Sequence Changes in a Designed Minibinder against an IPExxxVDY Family Protein

The target is an IPExxxVDY family protein from Flavobacteriaceae.

Target sequence: MLFIDSIPYKLGSTFEAISIDLQLVKHFTENLSLYRSYRSSEIYLFGKMFESVCYLWFHNNTLDIVDYVFHKSHYVFIKDSINEELPLEYNLRQDPNINEVRPYTYFNKTAISLVELKREYFKLQVSSIPSMPLIKTD

Starting binder sequence: NDDDDDGMGGDMSSDDLRRSLMSLLFAVLMYLNYLKEQGEISEKEFKKKAKQARKEFKKLMKKNQ

Predicted starting complex, target first:
Amino acid sequence: MLFIDSIPYKLGSTFEAISIDLQLVKHFTENLSLYRSYRSSEIYLFGKMFESVCYLWFHNNTLDIVDYVFHKSHYVFIKDSINEELPLEYNLRQDPNINEVRPYTYFNKTAISLVELKREYFKLQVSSIPSMPLIKTD
Amino acid sequence: NDDDDDGMGGDMSSDDLRRSLMSLLFAVLMYLNYLKEQGEISEKEFKKKAKQARKEFKKLMKKNQ
């Protein structure tokens, strides 16, 4: 069982299905919003319980991205644990097309990345590839 | 009330919001690159859609307070 299946918020869910547990952070547009989970301050991953703040991105009323923020002390363990679960050819890699140090991969129609944040934190970002919205051009 | 479940960093600063928004652009570009790698869009179409995404992202950043 892959760690993605342990995440309590399923990519592709509608906002209405989970909205009661969420606090609005910001509406960026009519079609793009960021929420924080009221209920999740911990997550069980890789056989361990971590303190973590969970953020949910909705595009067109559909959950497209889940972010879990962790203290940097867990970075190596989480990165190594992800790579141990993934087939070797899908281990996290640097992005050659963007000048950022950001390990990422695509696996099983899911994008997985680790994103460095300010102030001693990083986030694990998980997003749906088949339902990922494109930013509208019109 | 110090028992809020935001124990990792409190409220998001405007810097944190900007970084979160940058990570959204990255997710879109990764998805477009995935479609290209799968042969669902051409390299030409990838470049066009990536340019459009960066343009819309710029508008989004300007509107963000």

All structures and all changes in binding described here are computed by a model; none has been measured.

1. The first design carries the replacement G9P, in the loop that leads into the binder's first helix. Following G9P, predicted binding to the target is essentially unaltered, so the starting design remains the best design so far. The binder's G9 has no lasting contact with the target, whereas P9 lies against the target's V69 and Y121. Elsewhere, the binder's D16 forms a salt bridge with the target's R119, and the side chain of N64 hydrogen-bonds to the backbone of the target's F28, while the binder's Y34 loses its contact with I129. Proline offers a nonpolar surface that glycine lacks, which probably accounts for the new contact at V69 and Y121, but this local gain does not carry over into stronger predicted binding.

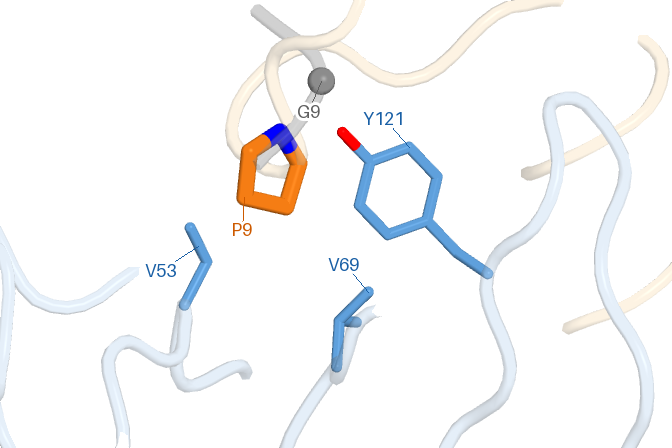
Close-up of G9P, with the old side chain in gray, the new one in orange and the target's residues, V53, V69 and Y121, in blue. Here and below, any dashes link polar atoms that lie close in one sampled model; the text follows the consensus of the predictions, so the two can differ.

2. The second design combines L17Q and L24M, both on the first helix. In terms of binding, the pair is predicted to be neither a gain nor a loss relative to the running best, and neither replacement is carried forward. The binder's L17 sits against the target's K26; Q17 shifts to F28. The binder's L24 packs against the target's L32 and W57, and M24 keeps both while adding I65. Around them, the binder's S20 gains a hydrogen bond to K123, and S23 exchanges its bond with Q125 for one with R102. Methionine is nonpolar like leucine, which may be why the contacts at position 24 survive. Because the two replacements are made together, the result does not show what either would do alone.

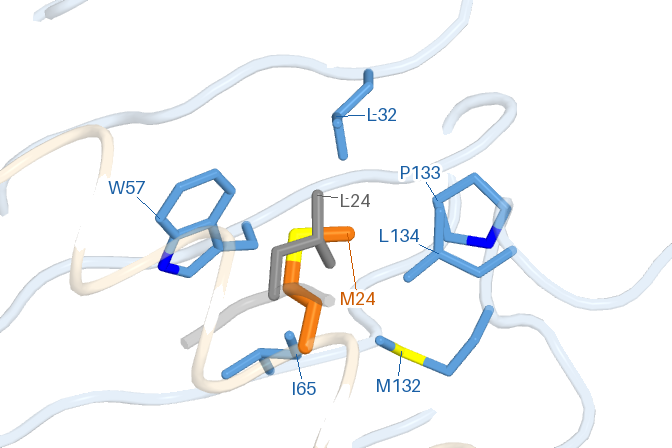
Close-up of L24M, with the target's L32, W57, I65, M132, P133 and L134.

3. The third design carries Y34F, further along the first helix. The outcome of Y34F for engagement of the target is predicted to be no real change, and the best design so far keeps its tyrosine. The binder's Y34 rests on the target's Y106 and I129; F34 stays on Y106 but leaves I129. Some contacts appear elsewhere, including the binder's L17 on F28 and L60 on L32, while M8 loses V53. Phenylalanine differs from tyrosine only in lacking the hydroxyl group, so the result suggests that this group contributes little here, and that the aromatic ring is enough to hold the contact with Y106.

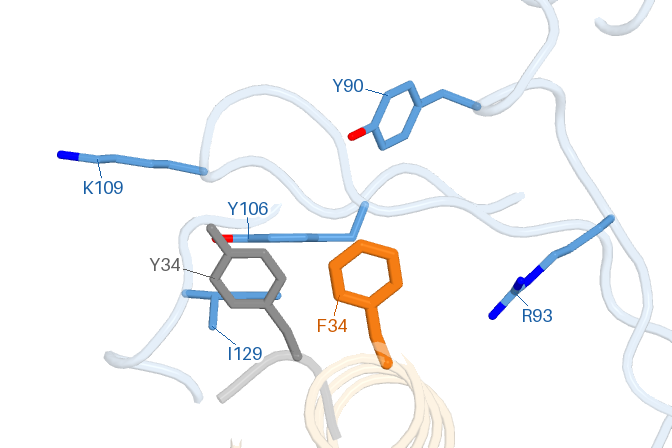
Close-up of Y34F, with the target's Y90, R93, Y106, K109 and I129.

4. The fourth design carries M30F, near the middle of the first helix. Following M30F, predicted binding to the target is about the same, and the replacement is not kept. The binder's M30 packs against the target's Y104 alone, whereas F30 also reaches I98 and R102. The surroundings rearrange: the backbone of the binder's G10 hydrogen-bonds to R36, and Y31 moves from M132 to Y106, but F26 gives up Y104 and A27 gives up M132. The larger aromatic side chain touches more of the target, yet the neighboring residues lose contacts of their own, which may be why no net benefit is predicted.

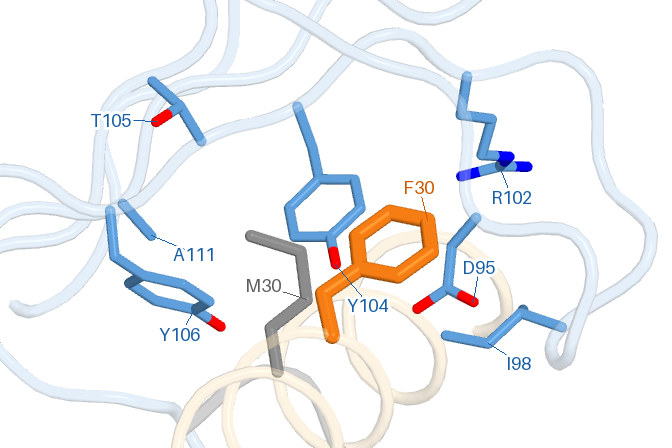
Close-up of M30F, with the target's D95, I98, R102, Y104, T105, Y106 and A111.

5. The fifth design carries N64Q, near the end of the second helix. In terms of binding, N64Q is predicted to be an improvement over the running best, and it is carried into every later design. The binder's N64 touches the target's K26 and F28; Q64 keeps only F28. At the same time the binder's L17 gains F28, the backbone of G10 hydrogen-bonds to R36, and the backbone of Y31 hydrogen-bonds to Y106. Against these gains, A27 and Y31 both lose M132, and Y34 loses I129. Glutamine has the same amide group as asparagine on a longer side chain, but position 64 itself makes fewer contacts than before, so the contacts do not clearly explain the improvement.

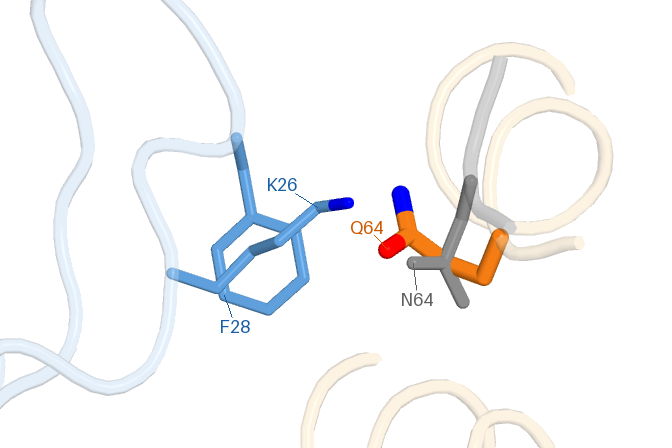
Close-up of N64Q, with the target's K26 and F28.

6. The sixth design carries L17G, near the start of the first helix. The outcome of L17G for engagement of the target is predicted to be a loss, and leucine is retained. In the best design so far, the binder's L17 packs against the target's K26 and F28. With glycine in its place, the model does not settle on a reliable position for the residue, and no contact can be assigned to it. Glycine has no side chain with which to cover F28, and this is the likely reason for the loss. It is also consistent with the second design, where Q17, which still reaches F28, appears in a pair that leaves predicted binding unchanged.

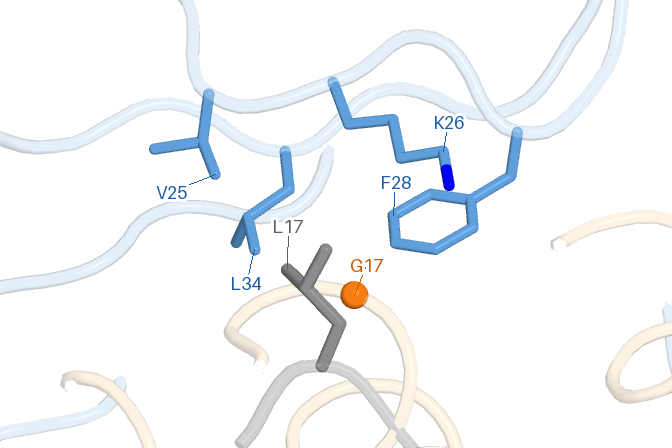
Close-up of L17G, with the target's V25, K26, F28 and L34.

7. The seventh design combines D5Y, in the loop near the start of the binder, with L35Y, on the first helix. Following D5Y and L35Y, binding to the target is predicted to be enhanced, and both replacements are carried forward. The binder's D5 lies only at the margin of the target's R119, and Y5 has no lasting contact at all. The binder's L35 also has none, but Y35 packs against the target's I129, and its side chain hydrogen-bonds to the backbone of that residue. Nearby, Y31 regains M132 and Y34 regains I129, while the backbone bond from Y31 to Y106 is lost. Tyrosine can both pack and hydrogen-bond, which leucine cannot, so Y35 is the more likely source of the gain. The two replacements are not tested apart, however, and a share for Y5 cannot be excluded.

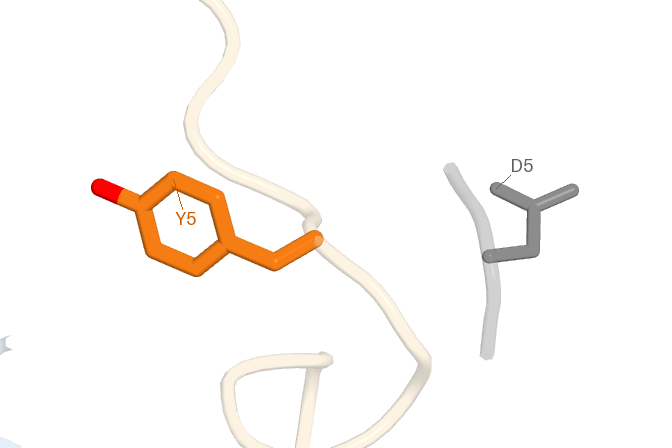
Close-up of D5Y, with the old binder laid onto the new pose; no target residue is close enough to be drawn.

8. The eighth design carries M30L, at the same helix position as the fourth. In terms of binding, M30L is predicted to be an improvement over the running best, and leucine is kept. The binder's M30 now packs against the target's Y104 and Y106, and its backbone hydrogen-bonds to Y106. L30 does exactly the same. The contacts therefore give no reason for the improvement; they show only that another nonpolar side chain fits this site without disturbing it.

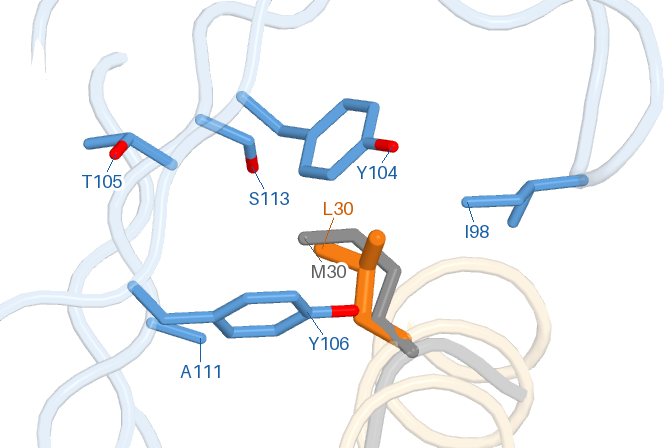
Close-up of M30L, with the target's I98, Y104, T105, Y106, A111 and S113.

9. The ninth design carries M8F, in the loop before the first helix. The outcome of M8F for engagement of the target is predicted to be no real change, and the best design so far keeps methionine. The binder's M8 packs against the target's E51, S52, V53 and Y121, while F8 holds only E51 and V53. On the second helix, the side chain of the binder's E56 loses its hydrogen bond to the backbone of T137. Both side chains at position 8 are nonpolar, which may explain why the exchange is tolerated, although the aromatic ring wins no additional contact, even with Y121.

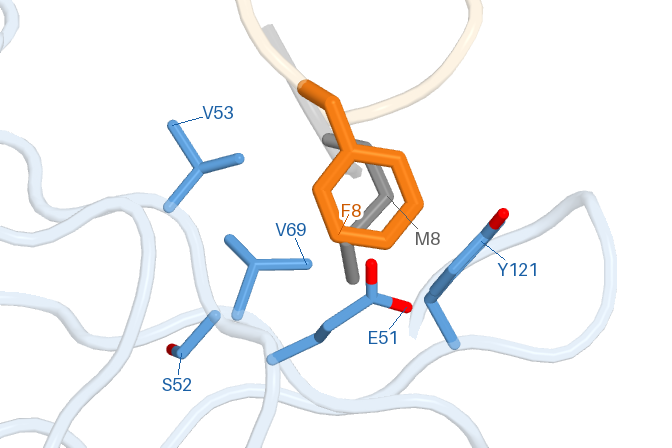
Close-up of M8F, with the target's E51, S52, V53, V69 and Y121.

10. The tenth design carries E56F, on the second helix. Following E56F, predicted binding to the target is about the same, and glutamate stays. The side chain of the binder's E56 hydrogen-bonds to the backbone of the target's T137; F56 cannot, and only grazes T29. The binder's L60 gains a contact with T29, while Y5 loses one with L117. The lost hydrogen bond appears to matter little to the prediction, in keeping with the ninth design, where the same bond disappears and binding is also predicted to hold.

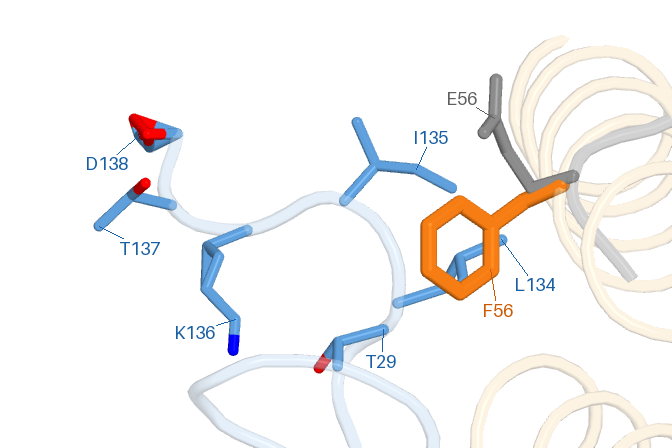
Close-up of E56F, with the target's T29, L134, I135, K136, T137 and D138.

11. The eleventh design combines G10D, in the loop, with F26P, within the first helix. In terms of binding, the pair is predicted to be a very large step backward from the running best, and neither replacement is kept. The binder's D10 preserves the backbone hydrogen bond that G10 makes to the target's R36. The binder's F26 packs against the target's N99 and R102, whereas P26 lies against E100, V101 and V115. Other contacts fall away: M8 loses E51, M12 loses L34, and L21 loses W57. Proline fits poorly inside a helix and also removes the aromatic ring, so F26P is the likelier cause, but the pair does not isolate it from G10D.

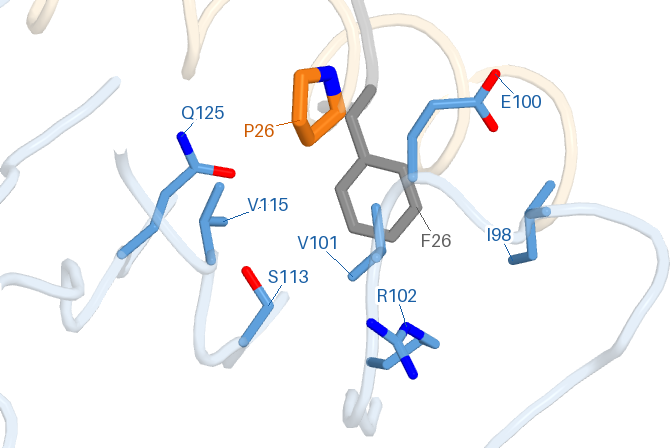
Close-up of F26P, with the target's I98, E100, V101, R102, S113, V115 and Q125.

12. The twelfth design combines L30F and L32M, both on the first helix. The outcome of L30F and L32M for engagement of the target is predicted to be a very large loss, and both leucines remain. The binder's L30 packs against the target's Y104 and Y106 and makes a backbone hydrogen bond to Y106. F30 loses all of this and comes only marginally near D95. The binder's L32 has no lasting contact, and M32 merely skims P133 and L134. The binder's S23 also loses its bond to Q125, and N33 loses I98. The loss of the contacts at position 30 probably contributes, but phenylalanine there is tolerated in the fourth design, in an earlier background, so the blame cannot be divided between the two replacements.

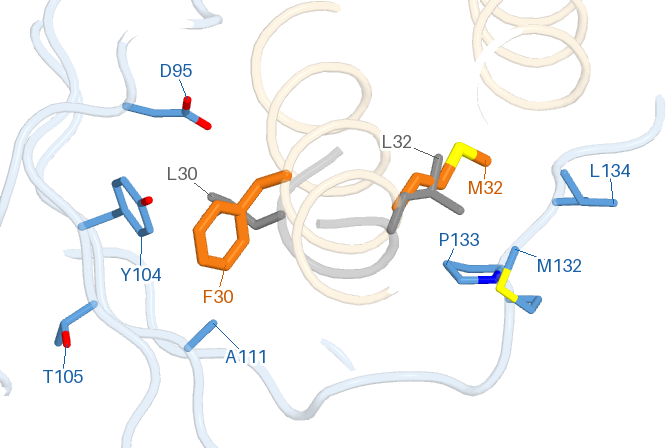
Close-up of L30F and L32M, with the target's D95, Y104, T105, A111, M132, P133 and L134.

13. The thirteenth design carries L24A, on the first helix. Following L24A, binding to the target is predicted to be enhanced, and alanine is carried forward. The binder's L24 packs against the target's L32 and W57; A24 keeps W57 and gives up L32. Nearby, the binder's A27 gains I65, the backbone of S23 hydrogen-bonds to Q125, and L60 gains T29. In exchange, M8 loses E51 and V53, and Y31 loses a hydrogen bond to S127. Alanine is much smaller than leucine, and the freed space may allow the neighboring residues to settle closer to the target.

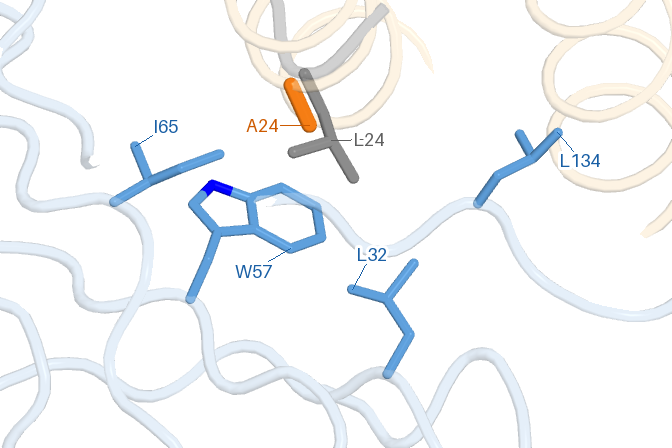
Close-up of L24A, with the target's L32, W57, I65 and L134.

14. The fourteenth design carries M12Q, in the loop just before the first helix. In terms of binding, M12Q is predicted to be neither a gain nor a loss relative to the running best, and methionine stays. The binder's M12 packs against the target's V25, L34 and Y55. Q12 leaves all three and only brushes R36. The neighboring D11, however, now packs against V25 and hydrogen-bonds to Y55, and M8 regains V53. These substitute contacts may make up for what the polar side chain gives away.

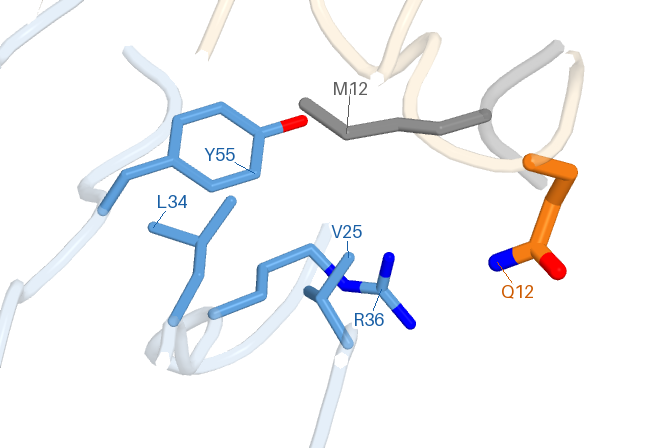
Close-up of M12Q, with the target's V25, L34, R36 and Y55.

15. The fifteenth design carries R19D, near the start of the first helix. The outcome of R19D for engagement of the target is predicted to be no real change, and arginine stays. The binder's R19 has no lasting contact with the target, whereas D19 packs against K118 and forms a salt bridge with it. The backbone of the binder's G9 also hydrogen-bonds to R36, while Y5 loses L117. The negative charge suits the positively charged lysine, but one added salt bridge evidently does not guarantee stronger predicted binding.

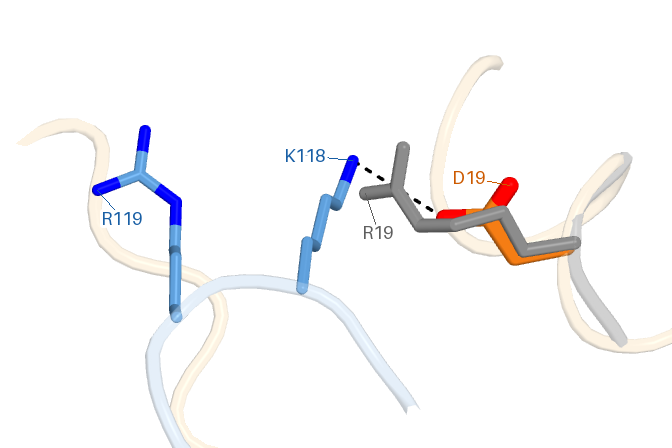
Close-up of R19D, with the target's K118 and R119.

16. The sixteenth design carries Y31A, on the first helix. Following Y31A, predicted binding to the target is about the same, and tyrosine stays. The binder's Y31 packs against the target's I129 and M132; A31 keeps I129 and loses M132. The binder's F57 gains L32, and N33 loses I98. The small alanine covers less of the target, yet the prediction hardly responds, which suggests that the tyrosine ring is not essential here.

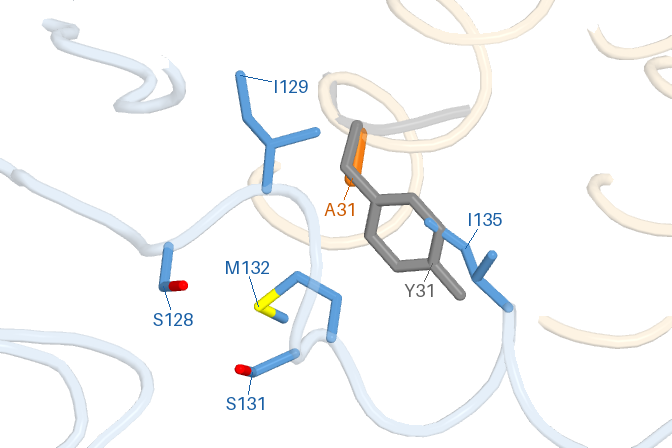
Close-up of Y31A, with the target's S128, I129, S131, M132 and I135.

The best design overall is therefore the one reached with L24A. It differs from the starting design by D5Y, L24A, M30L, L35Y and N64Q, and is predicted to bind far better.

Final binder sequence: NDDDYDGMGGDMSSDDLRRSLMSALFAVLLYLNYYKEQGEISEKEFKKKAKQARKEFKKLMKKQQ

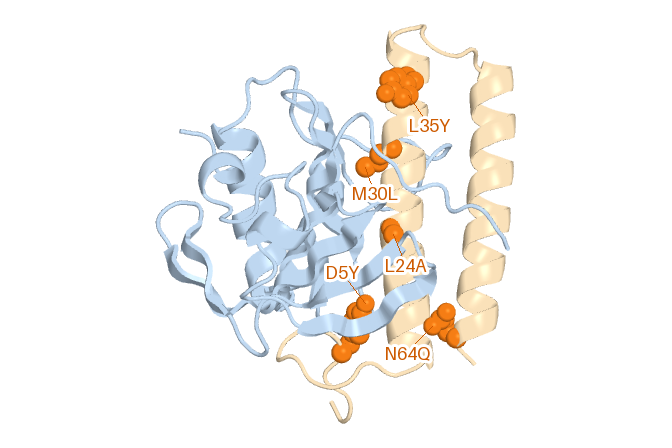
The whole final complex, with the target in pale blue, the binder in pale orange and the side chains that differ from the start shown as orange spheres.

Taken together, the predictions favor a binder whose first helix carries most of the interface. At its start, position 17 needs a side chain that covers the target's F28: leucine serves, glutamine is tolerated in a pair, and glycine is to be avoided. Position 24, facing W57, favors small alanine over leucine. Position 26 holds an aromatic ring near I98, N99 and R102, and proline there is best avoided, though its large predicted loss is shared with G10D. Position 30, against Y104 and Y106, favors leucine over methionine; phenylalanine brings no gain alone and accompanies a large loss when paired with L32M.

Toward the end of this helix, position 34 needs an aromatic ring for Y106, with or without the hydroxyl group. Tyrosine at position 35 appears to suit the loop around I129 and P130, though its benefit is not separated from that of Y5. On the second helix, the predictions favor glutamine over asparagine at position 64, beside F28, for reasons the contacts leave open.

Other positions are more forgiving. Single replacements at 8, 9, 12, 19, 31 and 56 leave predicted binding about the same, even where they add a contact or a salt bridge. A new contact is thus a poor guide by itself; what the predictions favor is side chains of suitable size and polarity along the first helix, without glycine or proline breaking into it.